# Side-chain replacements in a minibinder against holo-[acyl-carrier-protein] synthase

The target is holo-[acyl-carrier-protein] synthase from Buchnera aphidicola subsp. Acyrthosiphon pisum.

Target sequence: MSIIGIGIDFVEILRIKNIFLKYGDKFARKILSTEEWKKYILIDDSISFLAKKFVAKEAASKALGTGINHQITFNQLEFYKNKSGKPKLRFLKHALKKSKEIQCKSIHVSISDQKLYAYALVILEN

Starting binder: MSEASKATIYISVRGPVTPAVLEALRRWLEAEAAELERRGMAPANLRRLRRLFRRAIEQLPGGESRVRVN

Every structure and every verdict on binding here is predicted by computer, and none is measured.

## I11L+R14Y+L29M

By the model, I11L+R14Y+L29M is far less likely to bind than the starting design, which remains the reference. On the binder's first strand, R14 forms salt bridges with target D9 and E58; neutral tyrosine offers them hydrogen bonds instead. Binder L11 still rests against target I8, while M29, in the first helix, nearly loses that contact. Tyrosine may suit this charged patch poorly, but its effect is not isolated.

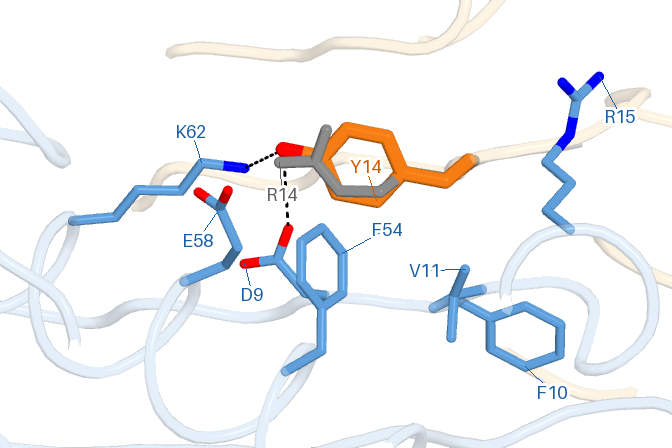
R14Y, with the old side chain gray and the new one orange, beside target D9, F54, E58 and K62 in blue. Only one of the repeated predictions is pictured each time, with dashes for its possible hydrogen bonds; the description keeps to bonds found in a majority of the models.

## Y10I+S12T

Y10I+S12T makes predicted binding slightly more likely and becomes the reference. Both positions keep the backbone hydrogen bonds that pair the binder's strand with target I6, I8 and F10, and T12 adds a hydrogen bond to target K62. That bond may help, as may the preference of beta-branched side chains for strands.

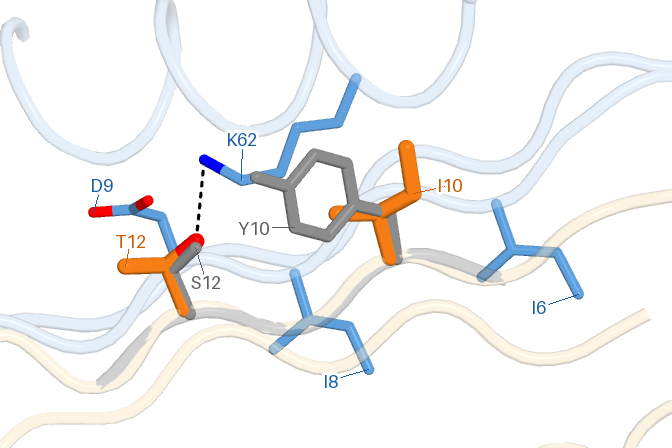
Y10I+S12T alongside target I6, I8, D9 and K62.

## I10Q+I11Y+W28Y+R39Q

The model rates I10Q+I11Y+W28Y+R39Q far less likely to bind than the reference. The two strand positions keep their contacts. In the first helix, Y28 hydrogen-bonds to target S110 and L121 but loses tryptophan's contact with I8 and A120, and Q39 gives up a hydrogen bond to target H108. Poorer hydrophobic cover is one possible cause.

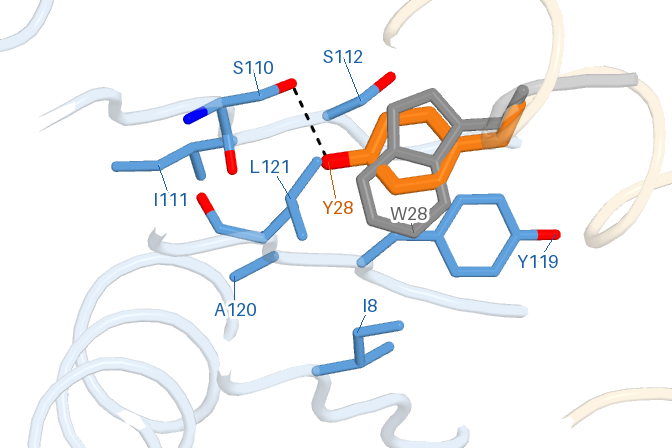
W28Y among target I8, S110, Y119, A120 and L121.

## I11K+P16N+E32T+R39D

With I11K+P16N+E32T+R39D, modelled binding becomes much less likely. Binder K11 leaves target I8, and the shorter T32 no longer reaches target H108. Although D39 gains a salt bridge to target K86 and the N16 backbone bonds to target E12 and Y117, the binder shifts and its strand unpairs from target I6. A charge at the hydrophobic position 11 plausibly contributes.

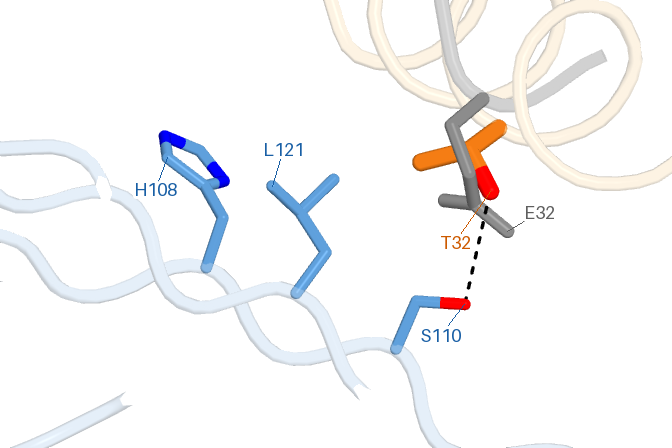
E32T near target H108, S110 and L121.

## I9L+A24I+L49V

I9L+A24I+L49V is more likely to bind, by the model, and is carried forward as the reference. In the first helix, A24 has no steady contact, whereas isoleucine reaches target F10, Q114, Y117 and Y119. Binder L9 keeps target I6 and I8; V49, in the second helix, keeps target I3 and I123 but loses I6. Covering the aromatic patch seems the likeliest benefit, though A24I is never tested alone.

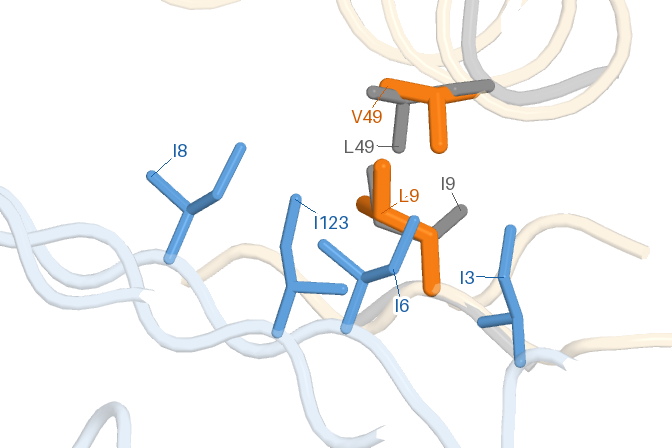
L49V and I9L with target I3, I6, I8 and I123.

## R14M+E32N+L36S

R14M+E32N+L36S slightly lowers the predicted chance of binding. Binder M14 stays against target V11 and F54 but cannot form arginine's salt bridges. N32 preserves the hydrogen bonds to target H108 and S110, while the small S36 only grazes H108. The surviving contacts may explain why the cost is modest.

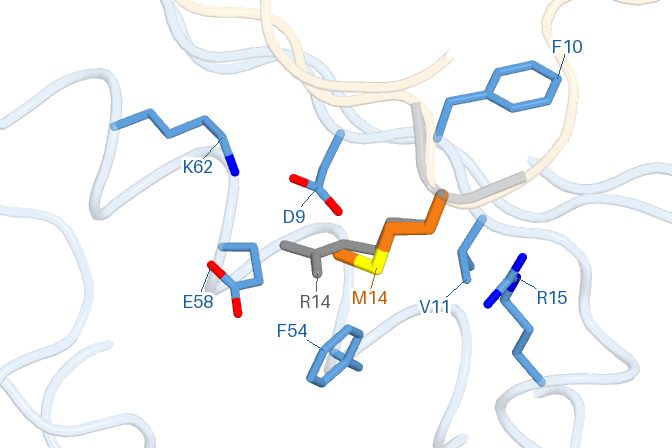
R14M facing target D9, V11, F54 and E58.

## W28F+R39E+V49L

The model finds W28F+R39E+V49L about as likely to bind as the reference, which stays. F28 loses contact with target I8 and the hydrogen bond to S110. E39 turns a like-charge pairing with target K86 into a salt bridge, and L49 regains target I6. Gains and losses may cancel.

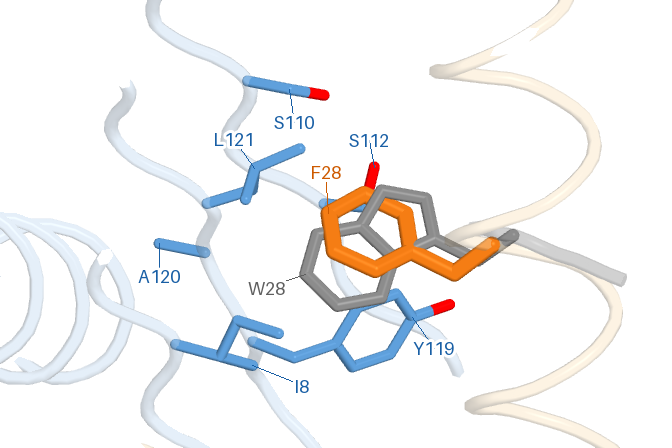
W28F beside target I8, S110, S112 and Y119.

## W28F+R39E

W28F+R39E also leaves the prediction essentially unchanged. F28 still lies against target Y119, A120 and L121. E39 pairs with target K86 and hydrogen-bonds to H108, which loses its bond to binder E32. Comparison with the previous variant suggests that valine and leucine serve about equally at position 49.

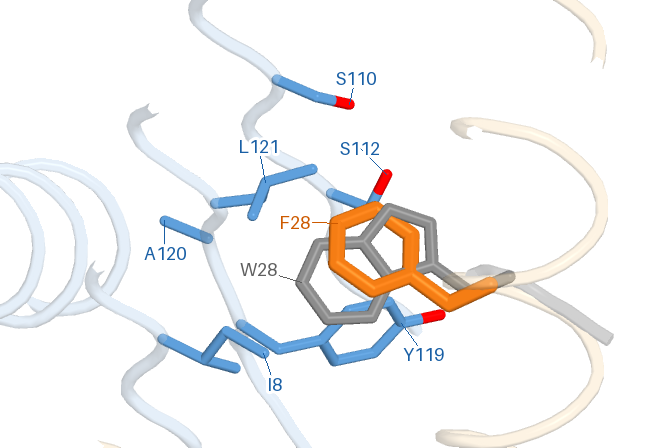
W28F with target Y119, A120 and L121.

## A4G+G15A

For A4G+G15A, modelled binding is about as likely as before. Loop position 4 has no steady contact either way. The added methyl of A15 meets target F10 and E12, but binder R14 fits less closely against target D9 and E58, perhaps offsetting the gain.

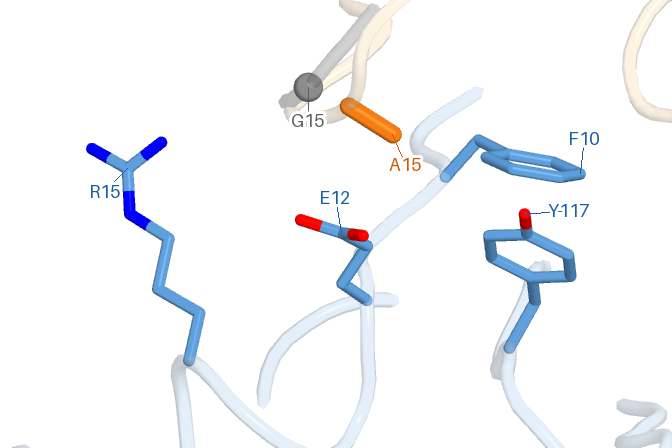
G15A near target F10, E12, R15 and Y117.

## G15A+A20E+R39E+R66H

G15A+A20E+R39E+R66H comes out level with the reference in the model. A15 again meets target F10 and E12, while E20 only brushes target Y117. E39 bridges to target K86, and H66 removes a positive charge near target K62. These changes look favorable, but binder E32 loses its bond to target H108, and R14 its close fit against target E58.

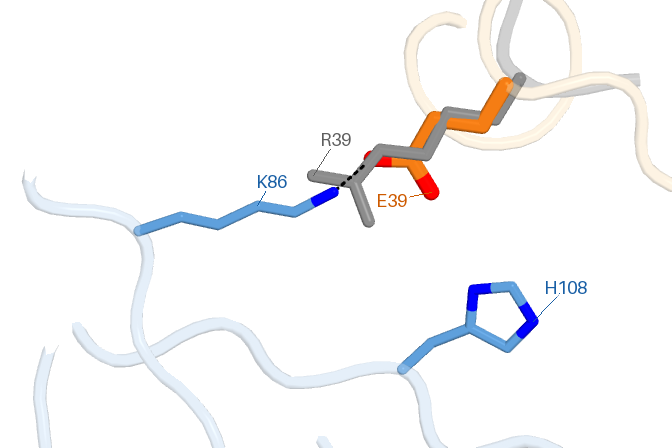
R39E beside target K86 and H108.

## W28F+A42S

W28F+A42S makes binding neither more nor less likely, by the model. Loop position 42 has no steady target contact before or after, so this is a fairly direct view of F28. An aromatic ring against target Y119, A120 and L121 appears sufficient without tryptophan's hydrogen bond.

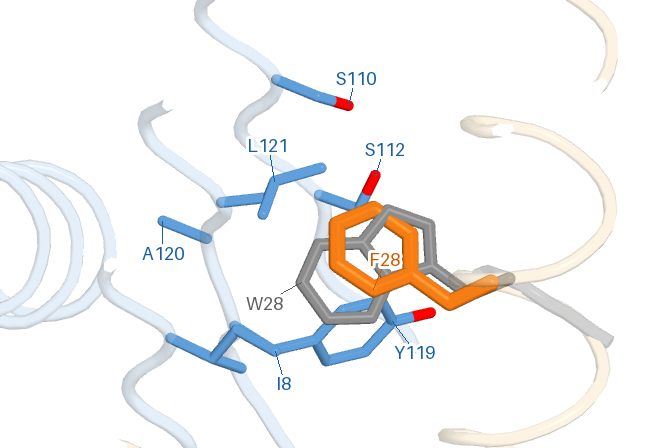
W28F among target S110, Y119, A120 and L121.

## A7V+I11L+W28F+R39E

The predicted likelihood of binding holds steady with A7V+I11L+W28F+R39E. V7 adds target I6 to alanine's contact with I3, L11 keeps target I8, and F28 and E39 behave as before. Leucine's acceptability here suggests that I11L is not the main problem in the first variant.

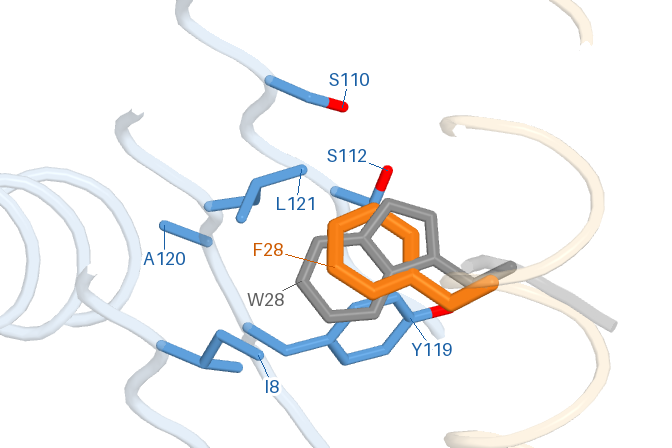
W28F next to target I8, S110 and L121.

## V21Y+M41V

V21Y+M41V is far less likely to bind, according to the model. In the first helix, Y21 touches target F10 and Y117 just as valine does, while loop residue 41 loses only a faint contact with target E125. Elsewhere, the binder's strand loses its backbone bonds to target I6, and V13 leaves target F10. The bulkier ring may displace the strand, though V41 could also be responsible.

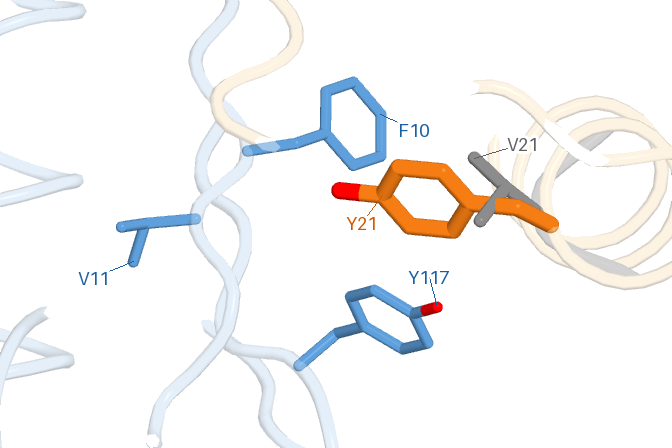
V21Y with target F10, V11 and Y117.

## G15A+A20E+R39E+P61A

G15A+A20E+R39E+P61A is slightly more likely to bind in the model and takes over as the reference. Where glycine hardly makes contact, A15 sits against target F10, E12 and Y117. E39 forms the salt bridge to target K86, E20 skims target Y117, and position 61 stays off the interface. The similar variant with R66H in place of P61A shows no gain, and the contacts do not clearly explain the difference.

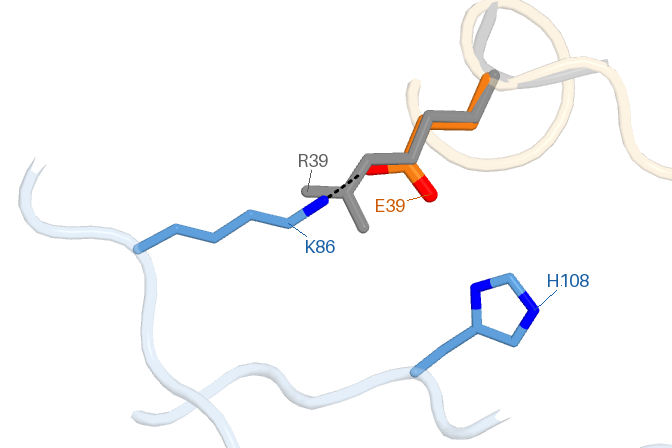
R39E with target K86 and H108.

## T8W+I24Y+W28F

Against this reference, T8W+I24Y+W28F has about the same modelled chance of binding. W8 keeps its backbone bond to target I6 and spreads over I4, G5 and A63 through G65. Y24 trades target Y119 for Q114, and F28 again loses target I8. A broader contact surface need not improve the prediction.

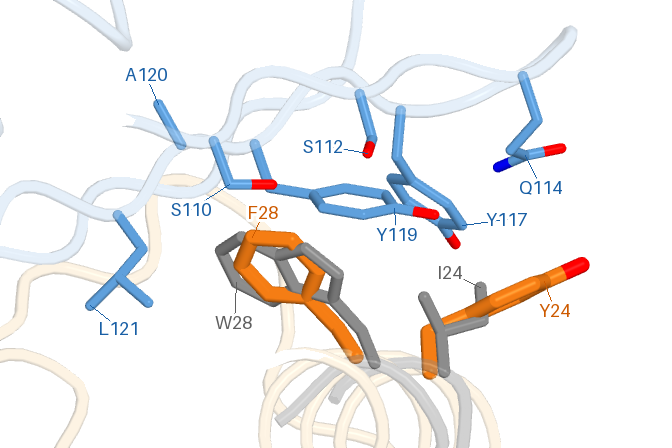
W28F and I24Y near target Q114, Y117, Y119 and L121.

## I10R+L29V

The model sees little difference with I10R+L29V. R10 preserves the strand pairing and adds a hydrogen bond to the backbone of target G65, while the shorter V29 largely withdraws from target I8. Position 10 may tolerate variety because it pairs through its backbone.

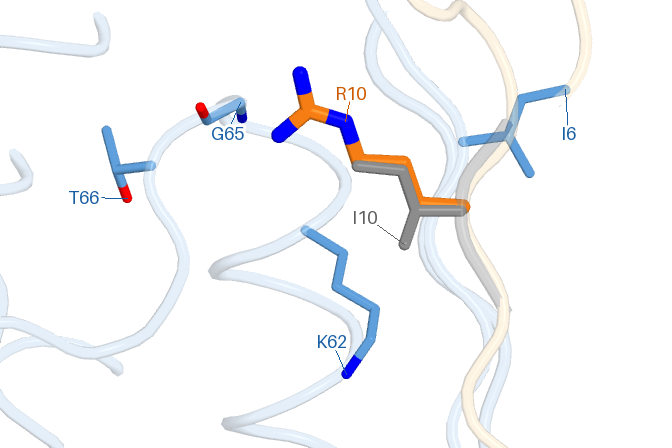
I10R beside target I6, K62, G65 and T66.

## W28F+L52R+G62A

W28F+L52R+G62A is predicted to be about equally likely to bind. F28 keeps target Y119, A120 and L121 while losing I8. In the second helix, residue 52 only grazes target I6 as either leucine or arginine, and residue 62 has no steady contact, so both probably matter little.

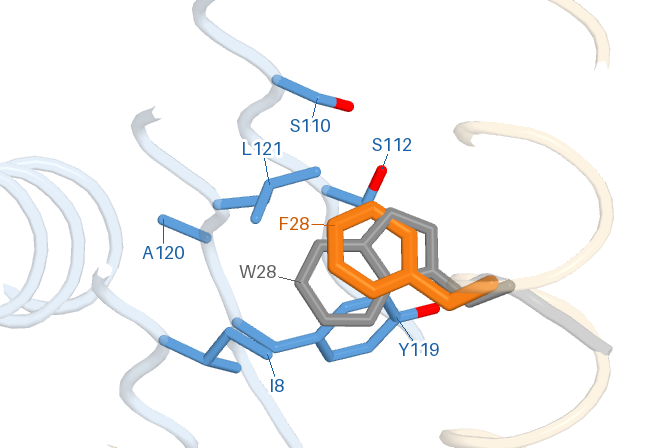
W28F facing target I8, Y119, A120 and L121.

## T8M+T12Y+R14A+M41L

T8M+T12Y+R14A+M41L roughly ties with the reference in the model and is not kept. A14 loses the salt bridges to target D9 and E58, Y12 loses the bond to target K62, and L41 loosens from target H108. However, positions 8, 12 and 14 keep their backbone pairing, and binder S5 and K6 extend it to target G5 and I4. The longer pairing may compensate; the salt bridges appear dispensable in this setting.

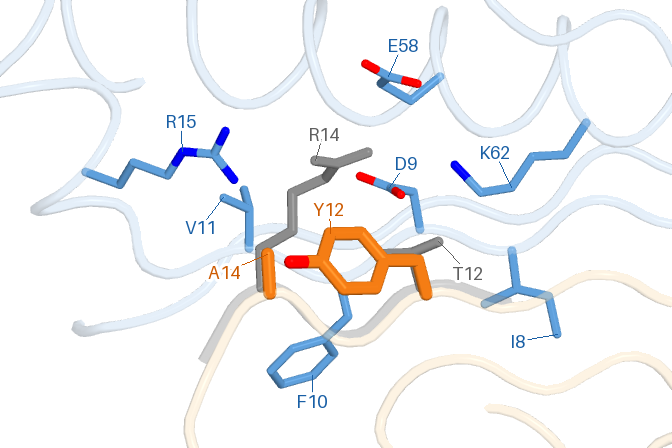
R14A and T12Y with target D9, V11, E58 and K62.

## What the predictions favor

The best design overall is I9L+Y10I+S12T+G15A+A20E+A24I+R39E+L49V+P61A, which the model rates far more likely to bind than the start.

Final binder: MSEASKATLIITVRAPVTPEVLEILRRWLEAEAAELEREGMAPANLRRVRRLFRRAIEQLAGGESRVRVN

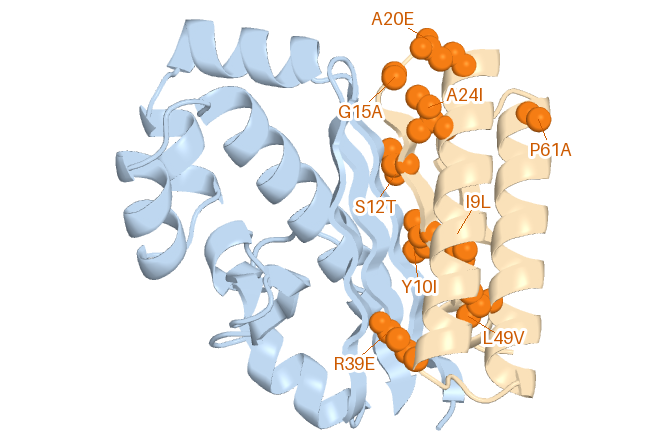
The final complex, with the target pale blue, the binder pale orange and side chains that differ from the start as orange spheres.

The predictions favor a binder strand, positions 8 to 14, whose backbone pairs with the target from I6 to E12. They favor aliphatic side chains at binder positions 9, 11 and 13 to cover target I6, I8 and F10. Threonine at 12 and arginine at 14 supply suitable polar contacts, though neither is indispensable, and alanine fits at 15.

On the binder's first helix, the favored pattern is valine at 21 and a larger hydrophobic residue at 24 against target F10 and Y117, tryptophan or phenylalanine at 28 against target Y119 to L121, and a hydrogen-bonding residue at 32 for target S110. Glutamate at 39 complements target K86, without a demonstrated benefit of its own. On the second helix, valine or leucine at 49 covers target I3 and I123.

The predictions argue against combinations that unpair the strand from target I6. Lysine at binder position 11 and tyrosine at 11, 14, 21 or 28 also deserve caution: each appears in a variant modelled as far less likely to bind, though always alongside other replacements.